Client: The target is an SDR family NAD(P)-dependent oxidoreductase from Cyanophyceae.

Target sequence: MNSQKVAIITAASRGIGAGCARELAARGYRVSLMARSPDILDLADELGGIATQGSITHFHDLQLLVETTLTQFGRIDAVVNSFGDPPRPDLLSISDQMWIENFEMLFLSVVRIAKLVTEAMRYSGGGVIVNISACDSHEPELGTPLAVHSAPQWKDSQNFMPSVTKQIGFA

Starting minibinder: MTFEEFERAVDEVTLNAIVIAPDGEIYTYTVNLEKDEDGRLRIVSRYGLSADPNPTLLEIFAIFRDDDDD

Co-folded model of the target and the binder:
Amino acid sequence: MNSQKVAIITAASRGIGAGCARELAARGYRVSLMARSPDILDLADELGGIATQGSITHFHDLQLLVETTLTQFGRIDAVVNSFGDPPRPDLLSISDQMWIENFEMLFLSVVRIAKLVTEAMRYSGGGVIVNISACDSHEPELGTPLAVHSAPQWKDSQNFMPSVTKQIGFA
Amino acid sequence: MTFEEFERAVDEVTLNAIVIAPDGEIYTYTVNLEKDEDGRLRIVSRYGLSADPNPTLLEIFAIFRDDDDD
């Protein structure tokens, strides 16, 4: 039985995602990376892992990422999603359409990958999905409201449906 | 961007974790980090599970610590 832990890292060509990939690989994890940039293939080769070039906004790309990870490594212990967009200067300038697009990117992508990995994680004795967001030190306005408030609060219901709307008002 | 460059560029980091237990229970955990006076990210608040968190989660959190406290 392979006991080596396996991590999926999305947006892994960015600094924090790439940094997480390097650190987890250094700690003995097998890594499965996703990014839109073809540079992700080079990083995967460097770390002895695999890569899926694609977008977290496309369900079939996420499906391929998870299926390839399970085919190659047989388990999934962690998913690390990086949402390192800078804070917006003014919440009131965000259009309804931008809110919808960010919700689909930041919320639906997490729900989709969670649905794809939960069974494998239970089979392997559990797992974790970590969503990472950061606020630029030179943008002190309202912080990082989309990333902070879009993160799912999974314990609020009796099923896997996130209660993110309950969390939006409490930051 | 290296991790050092990232750490210099940001003031706050939020980690939102969804923990899937072996029995199928799902827990959430949130850690907020802010830069201290020395320019290092430090945990300033925790929300969610108060018991031992998933070991894989602790290893991911350790990426952001300035000390190795295993």
């Amino acid at each position: 039985m392979n006991s080596q832990k396996v991590a999926i890292i999305t947006a892994a060509s960015r600094g924090i995602g790439a940094g997480c990939a390097r650190e987890l690989a250094a700690r003995g994890y097998r890594v499965s990376l996703m990014a839109r940039s073809p540079d992700i293939l080079d990083l995967a080769d460097e770390l002895g892992g695999i890569a899926t070039q694609g977008s977290i906004t496309h369900f079939h790309d996420l499906q391929l990422l998870v299926e390839t990870t399970l085919t190659q490594f047989g388990r999934i212990d962690a998913v690390v999603n990086s949402f390192g967009d800078p804070p917006r200067p003014d919440l009131l300038s965000i259009s309804d359409q931008m809110w919808i697009e960010n919700f689909e990117m930041l919320f639906l992508s997490v729900v989709r990958i969670a649905k794809l990995v939960t069974e494998a994680m239970r089979y392997s004795g559990g797992g974790v999905i970590v969503n990472i967001s950061a606020c630029d030190s030179h943008e002190p306005e309202l912080g990082t409201p989309l990333a902070v408030h879009s993160a799912p609060q999974w314990k609020d219901s009796q099923n896997f449906m996130p209660s993110v709307t309950k969390q939006i008002g409490f930051a | 961007m290296t991790f050092e460059e990232f750490e210099r560029a940001v003031d706050e980091v939020t980690l939102n974790a969804i923990v899937i237990a072996p029995d199928g229970e799902i827990y959430t955990y949130t850690v907020n980090l802010e830069k201290d006076e020395d320019g290092r990210l430090r945990i300033v608040s925790r929300y969610g599970l108060s018991a031992d968190p998933n070991p894989t989660l602790l290893e991911i959190f350790a990426i952001f610590r300035d000390d190795d406290d295993d």

Consultant: All structures and binding effects discussed here are computed, not measured in a laboratory.

Client: What does F6M+R8E do? In the binder's first helix, F6 rests against the target's I16 and A134, and R8 grazes its S137.

Consultant: Predicted affinity is about the same, so the starting design stays. The pose shifts, M6 keeps only the target's I16, and E8 has no steady partner. Methionine may be hydrophobic enough to stand in here.

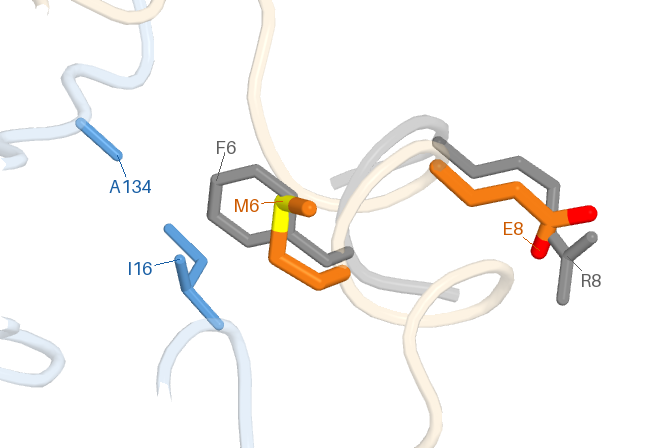
F6M+R8E near the target's I16 and A134, with old side chains gray, new ones orange and target residues blue. In every panel, a dashed line is a polar contact in that particular model; the discussion ignores those that don't recur across predictions.

Client: And V19M+T56A+E59D? The binder's first-strand V19 skims the target's G127 and V128. In the second helix, T56 hydrogen-bonds to target K5 and touches Y29 and V128, while E59 touches and hydrogen-bonds to Y29.

Consultant: This variant is a better predicted binder and becomes the best design so far. M19 lies against target V128, A56 makes only light contacts, and D59 keeps its hold on Y29. Binder I60 also gains target V80. Shorter side chains may let the helix settle, though no single change can be credited.

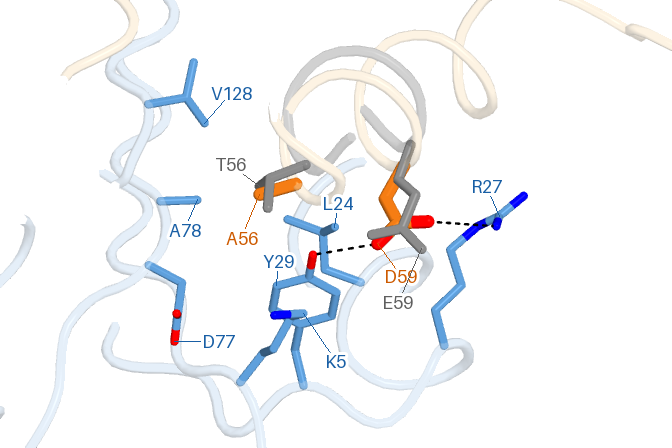
T56A+E59D with the target's K5, Y29 and V128.

Client: What about I18M+N54K? Binder I18 pairs backbones with target I129, and N54, in a loop, touches target G127.

Consultant: Predicted affinity decreases. M18 keeps the pairing and reaches the target's W154, while K54 hydrogen-bonds to the backbone of G125. The contacts don't explain the decline, although methionine suits a strand less well than isoleucine.

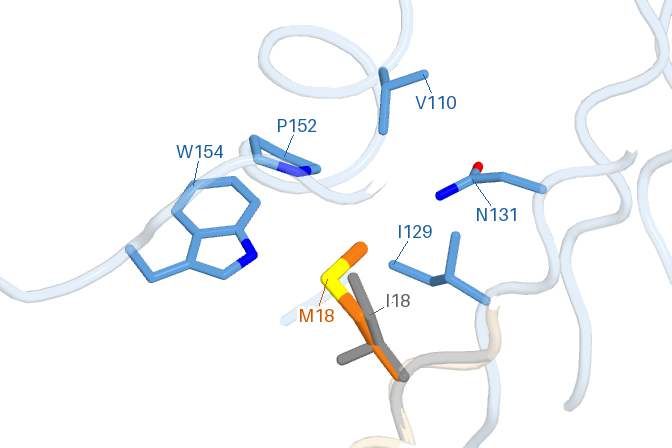
I18M beside the target's I129 and W154.

Client: How does D11E+A21L fare? On the binder's first strand, D11 pairs backbones with target C135 and touches S137, while A21 brushes R122 and G126.

Consultant: Predicted affinity is essentially unchanged, and neither change is kept. E11 preserves the pairing and adds contact with target D136, while L21 stays peripheral. A backbone interaction probably cares little about this extra side-chain length.

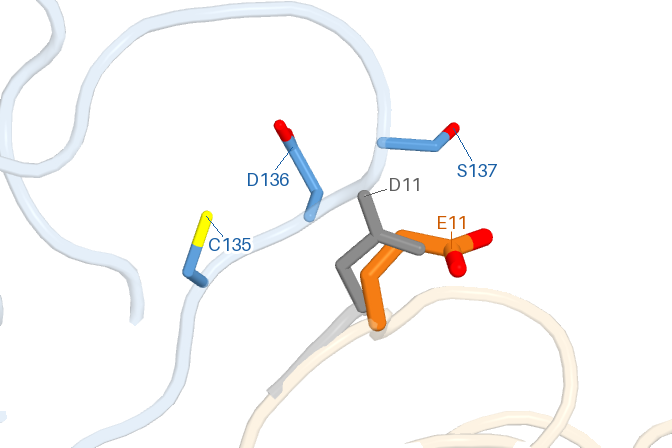
D11E with the target's C135, D136 and S137.

Client: What happens with F3R+F64M? Binder F3, in the first helix, touches target I16. F64, just past the second helix, touches I16 and I132.

Consultant: This is a much poorer predicted binder. R3 finds no lasting contact, and M64 only skims the target's I16, C20 and I132. Removing both rings likely leaves this hydrophobic patch poorly covered.

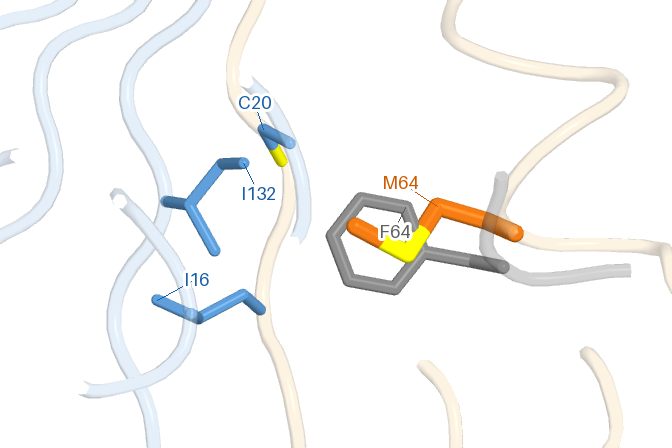
F64M near the target's I16, C20 and I132, with the old binder laid onto the new pose.

Client: And A17I+T28Q+F64M? The binder's first-strand A17 lightly touches target residues 128 to 130, second-strand T28 grazes W154, and F64 again starts against I16 and I132.

Consultant: Predicted affinity is lower. In a shifted pose, I17 remains marginal, Q28 loses contact, and M64 holds target I132 but not I16. Both variants containing F64M decline, suggesting the ring matters, though neither isolates it.

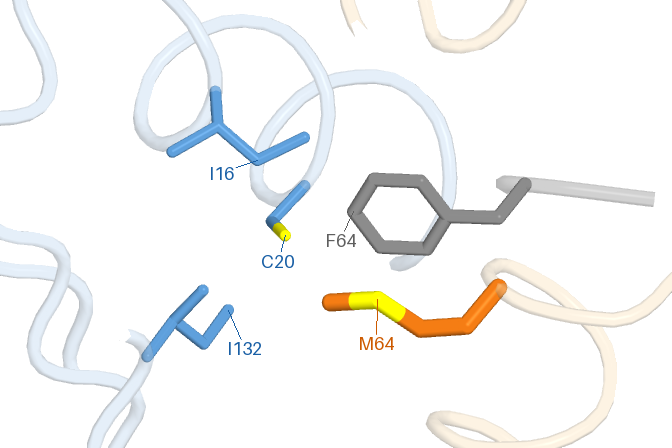
F64M with the target's I16, C20 and I132.

Client: What of D11P+A17Q+I18V? Binder D11 and I18 pair backbones with target C135 and I129, and A17 brushes the same target strand.

Consultant: Predicted affinity decreases sharply. No reliable pose emerges, so new contacts can't be read. Proline lacks a backbone amide hydrogen and could disrupt the pairing, but the other changes may contribute.

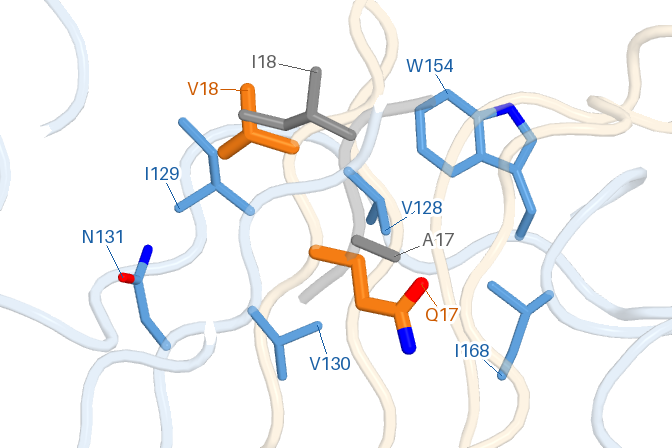
I18V+A17Q near the target's V128, I129 and V130.

Client: How about L15Y+P55E? The binder's first-strand L15 sits against target V130 and I132, and second-helix P55 grazes K5 and Y29.

Consultant: The variant is a poorer predicted binder. Y15 keeps both partners and E55 forms a salt bridge with target K5. However, the pose shifts, and binder I60 and F64 lose target V80 and I132, respectively. Tyrosine may crowd its hydrophobic neighbours.

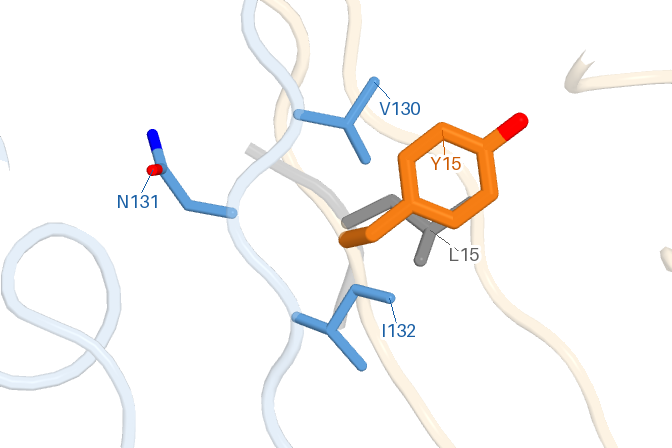
L15Y against the target's V130 and I132.

Client: And V10L+D11N+N16Y? The binder's loop residue V10 touches target A134 and C135. D11 and N16 pair backbones with C135 and N131.

Consultant: Predicted affinity is far lower. The pose moves, L10 only grazes target L142, and N11 loses steady contact, although Y16 stays paired with N131. The start of the binder's strand seems to peel away, which could explain the loss.

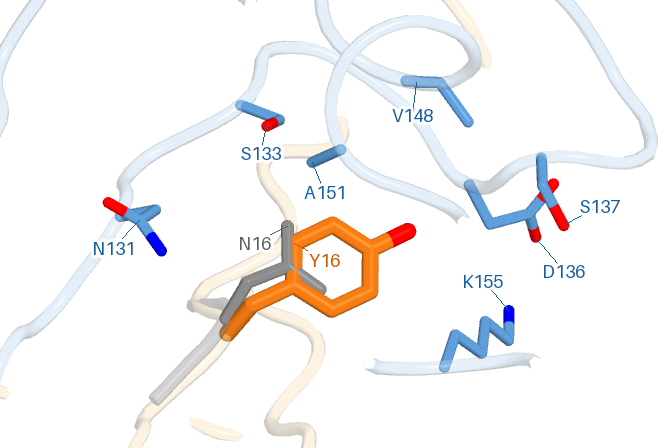
N16Y near the target's N131 and S133.

Client: What does M19T+I26N+D59Y do? Binder M19 touches target V128, second-strand I26 has no regular partner, and D59 hydrogen-bonds to target Y29.

Consultant: It gives a much poorer predicted binder, with a shifted pose. T19 only skims target V128, and N26 meets A171. Y59 spreads over L24, R27 and Y29 but lacks the hydrogen bond. Losing that bond may matter, as may putting polar residues in place of two hydrophobic ones.

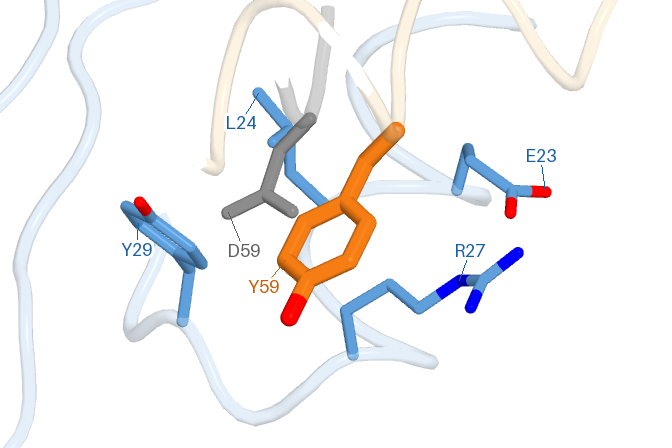
D59Y with the target's L24, R27 and Y29.

Client: What about L15R+D59L? Binder L15 lies against target V130 and I132, and D59 bonds to Y29.

Consultant: Predicted affinity decreases steeply, and the binder can't be placed with confidence. Arginine would bring charge to a hydrophobic surface, and leucine's side chain cannot hydrogen-bond. Either could be responsible.

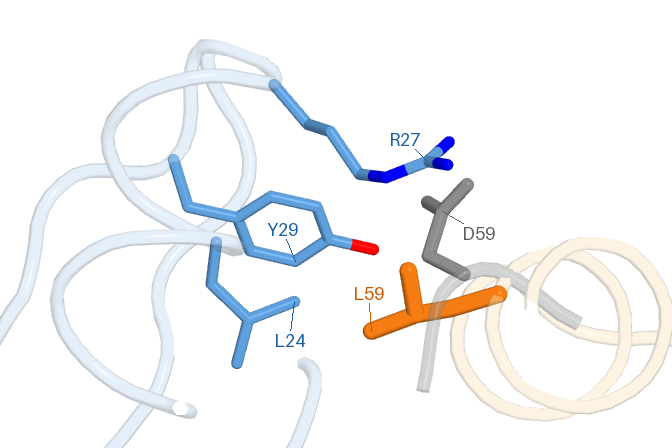
D59L near the target's L24, R27 and Y29, with the variant laid onto the earlier design's pose.

Client: And A9R+E12D+E25S? The binder's first-helix A9 hydrogen-bonds through its backbone to target S137, E12 pairs backbones with C135, and second-strand E25 has no stable contact.

Consultant: Predicted affinity hardly moves, so the best design so far stands. In a shifted pose, R9 trades target S137 for a salt bridge with D85, D12 stays paired, and S25 remains free. The gain and loss may cancel.

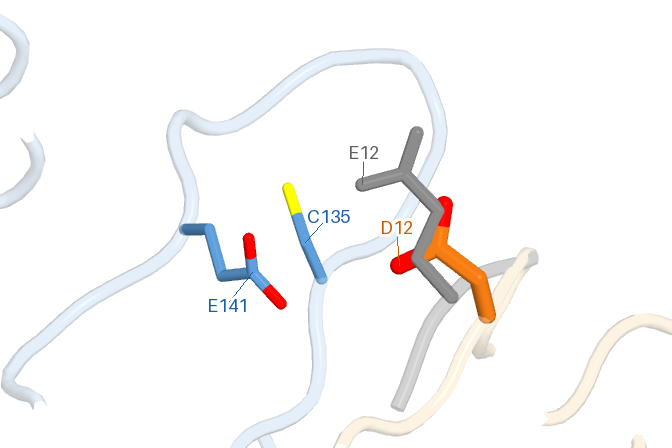
E12D with the target's C135 and E141.

Client: How does S45E+L57Y+A62S fare? The binder's third-strand S45 has no steady partner. In the second helix, L57 touches target V128 and A62 brushes R27.

Consultant: Predicted affinity is much lower. The pose shifts and Y57 leaves target V128 for G126. E45 stays unengaged, while S62 hydrogen-bonds to R27. Tyrosine may be too large to fit between the helix and the target's strand.

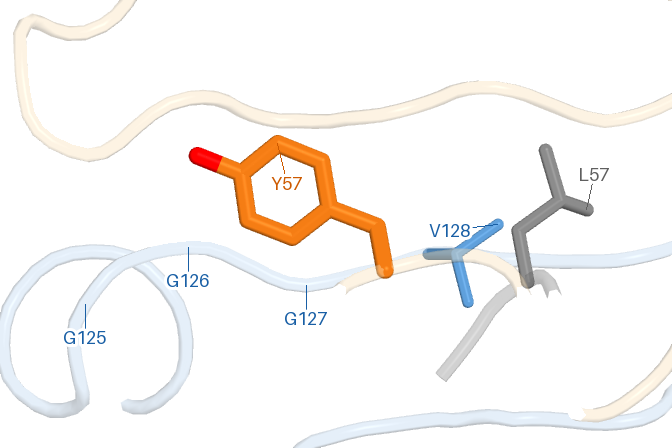
L57Y near the target's G126 and V128, with the old binder laid onto the new pose.

Client: What about A21Y+L57A? Binder A21 grazes target R122 and G126, and L57 touches V128.

Consultant: This is a far better predicted binder and becomes the best design so far. Y21 stays peripheral, and A57 still reaches target V128. Elsewhere, binder M1 gains target D85, and D11 hydrogen-bonds to S137 despite nearing the like-charged D136. Alanine may let the helix sit closer, but its effect can't be separated from that of A21Y.

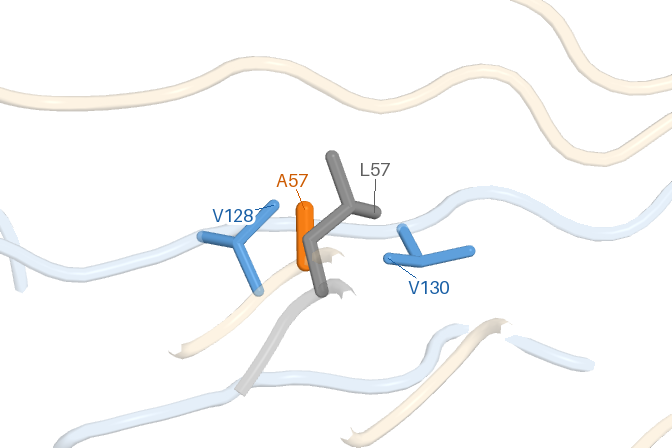
L57A with the target's V128 and V130.

Client: And T2F+L15M+D23E? The binder's loop residues T2 and D23 skim target G15 and R122, respectively, and L15 touches V130 and I132.

Consultant: Predicted affinity decreases. F2 covers the target's G15, I16 and G19, while M15 and E23 keep the old contacts. But the pose shifts, binder M1 loses target G15 and D85, and F3 loses I16. The added ring may simply displace its neighbours.

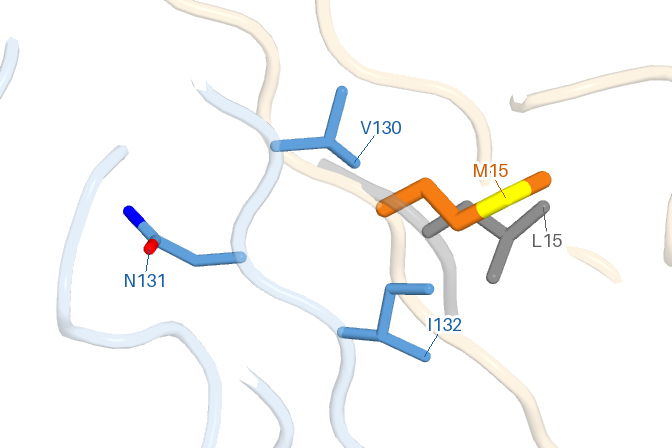
L15M against the target's V130 and I132.

Client: What happens with F3A+S45E+A56D? Binder F3 touches target I16 and G19, S45 has no regular contact, and A56 sits against G127 and V128.

Consultant: Predicted affinity is far lower. The pose shifts, and neither A3 nor E45 holds the target. D56 gains a salt bridge with target K5 and a hydrogen bond to Y29, but approaches the negative D77. That repulsion and the missing ring plausibly outweigh the new bonds.

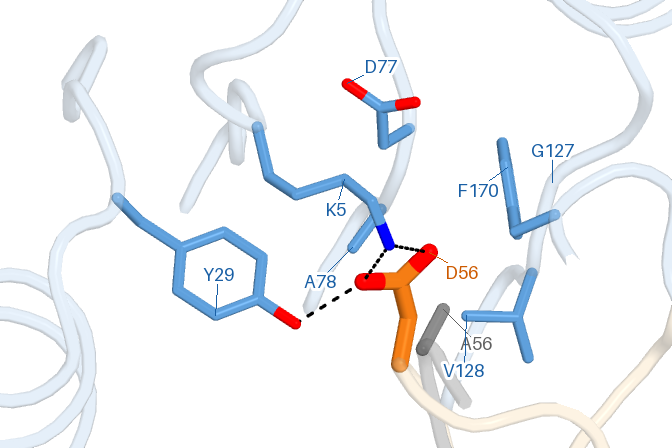
A56D with the target's K5, Y29 and D77.

Client: Which design is best overall?

Consultant: The one carrying V19M+T56A+E59D and A21Y+L57A, a far better predicted binder than the start.

Final sequence: MTFEEFERAVDEVTLNAIMIYPDGEIYTYTVNLEKDEDGRLRIVSRYGLSADPNPAALDIFAIFRDDDDD

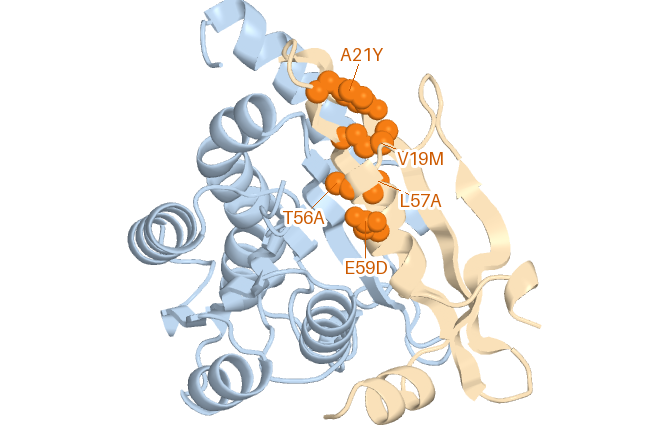
The final complex, with the target pale blue, the binder pale orange and side chains that differ from the start as orange spheres.

Client: What does this target want from a binder?

Consultant: The predictions favor a strand that pairs with the target's G127 to C135 through the backbones of binder positions 11, 12, 14, 16, 18 and 20. Hydrophobic side chains flank it: phenylalanines at binder positions 3 and 64 cover target I16, as does F6, where methionine seems tolerated. Binder V10 meets target A134, and L15 meets V130 and I132.

In the binder's second helix, they favor alanines at 56 and 57 against target V128, and an acidic residue at 59 for target Y29 and K5. Binder I60 and I63 cover the hydrophobic surface around target L24.

Since changes always came in groups, the cautions are inferences. The predictions disfavor proline in the pairing strand, charge or extra bulk at binder position 15, aspartate at 56, tyrosine at 57, and losing the rings at 3 and 64 or the hydrogen bond at 59. No variant with a new salt bridge from a changed residue raised predicted affinity, so preserving the pairing and hydrophobic fit appears to come first.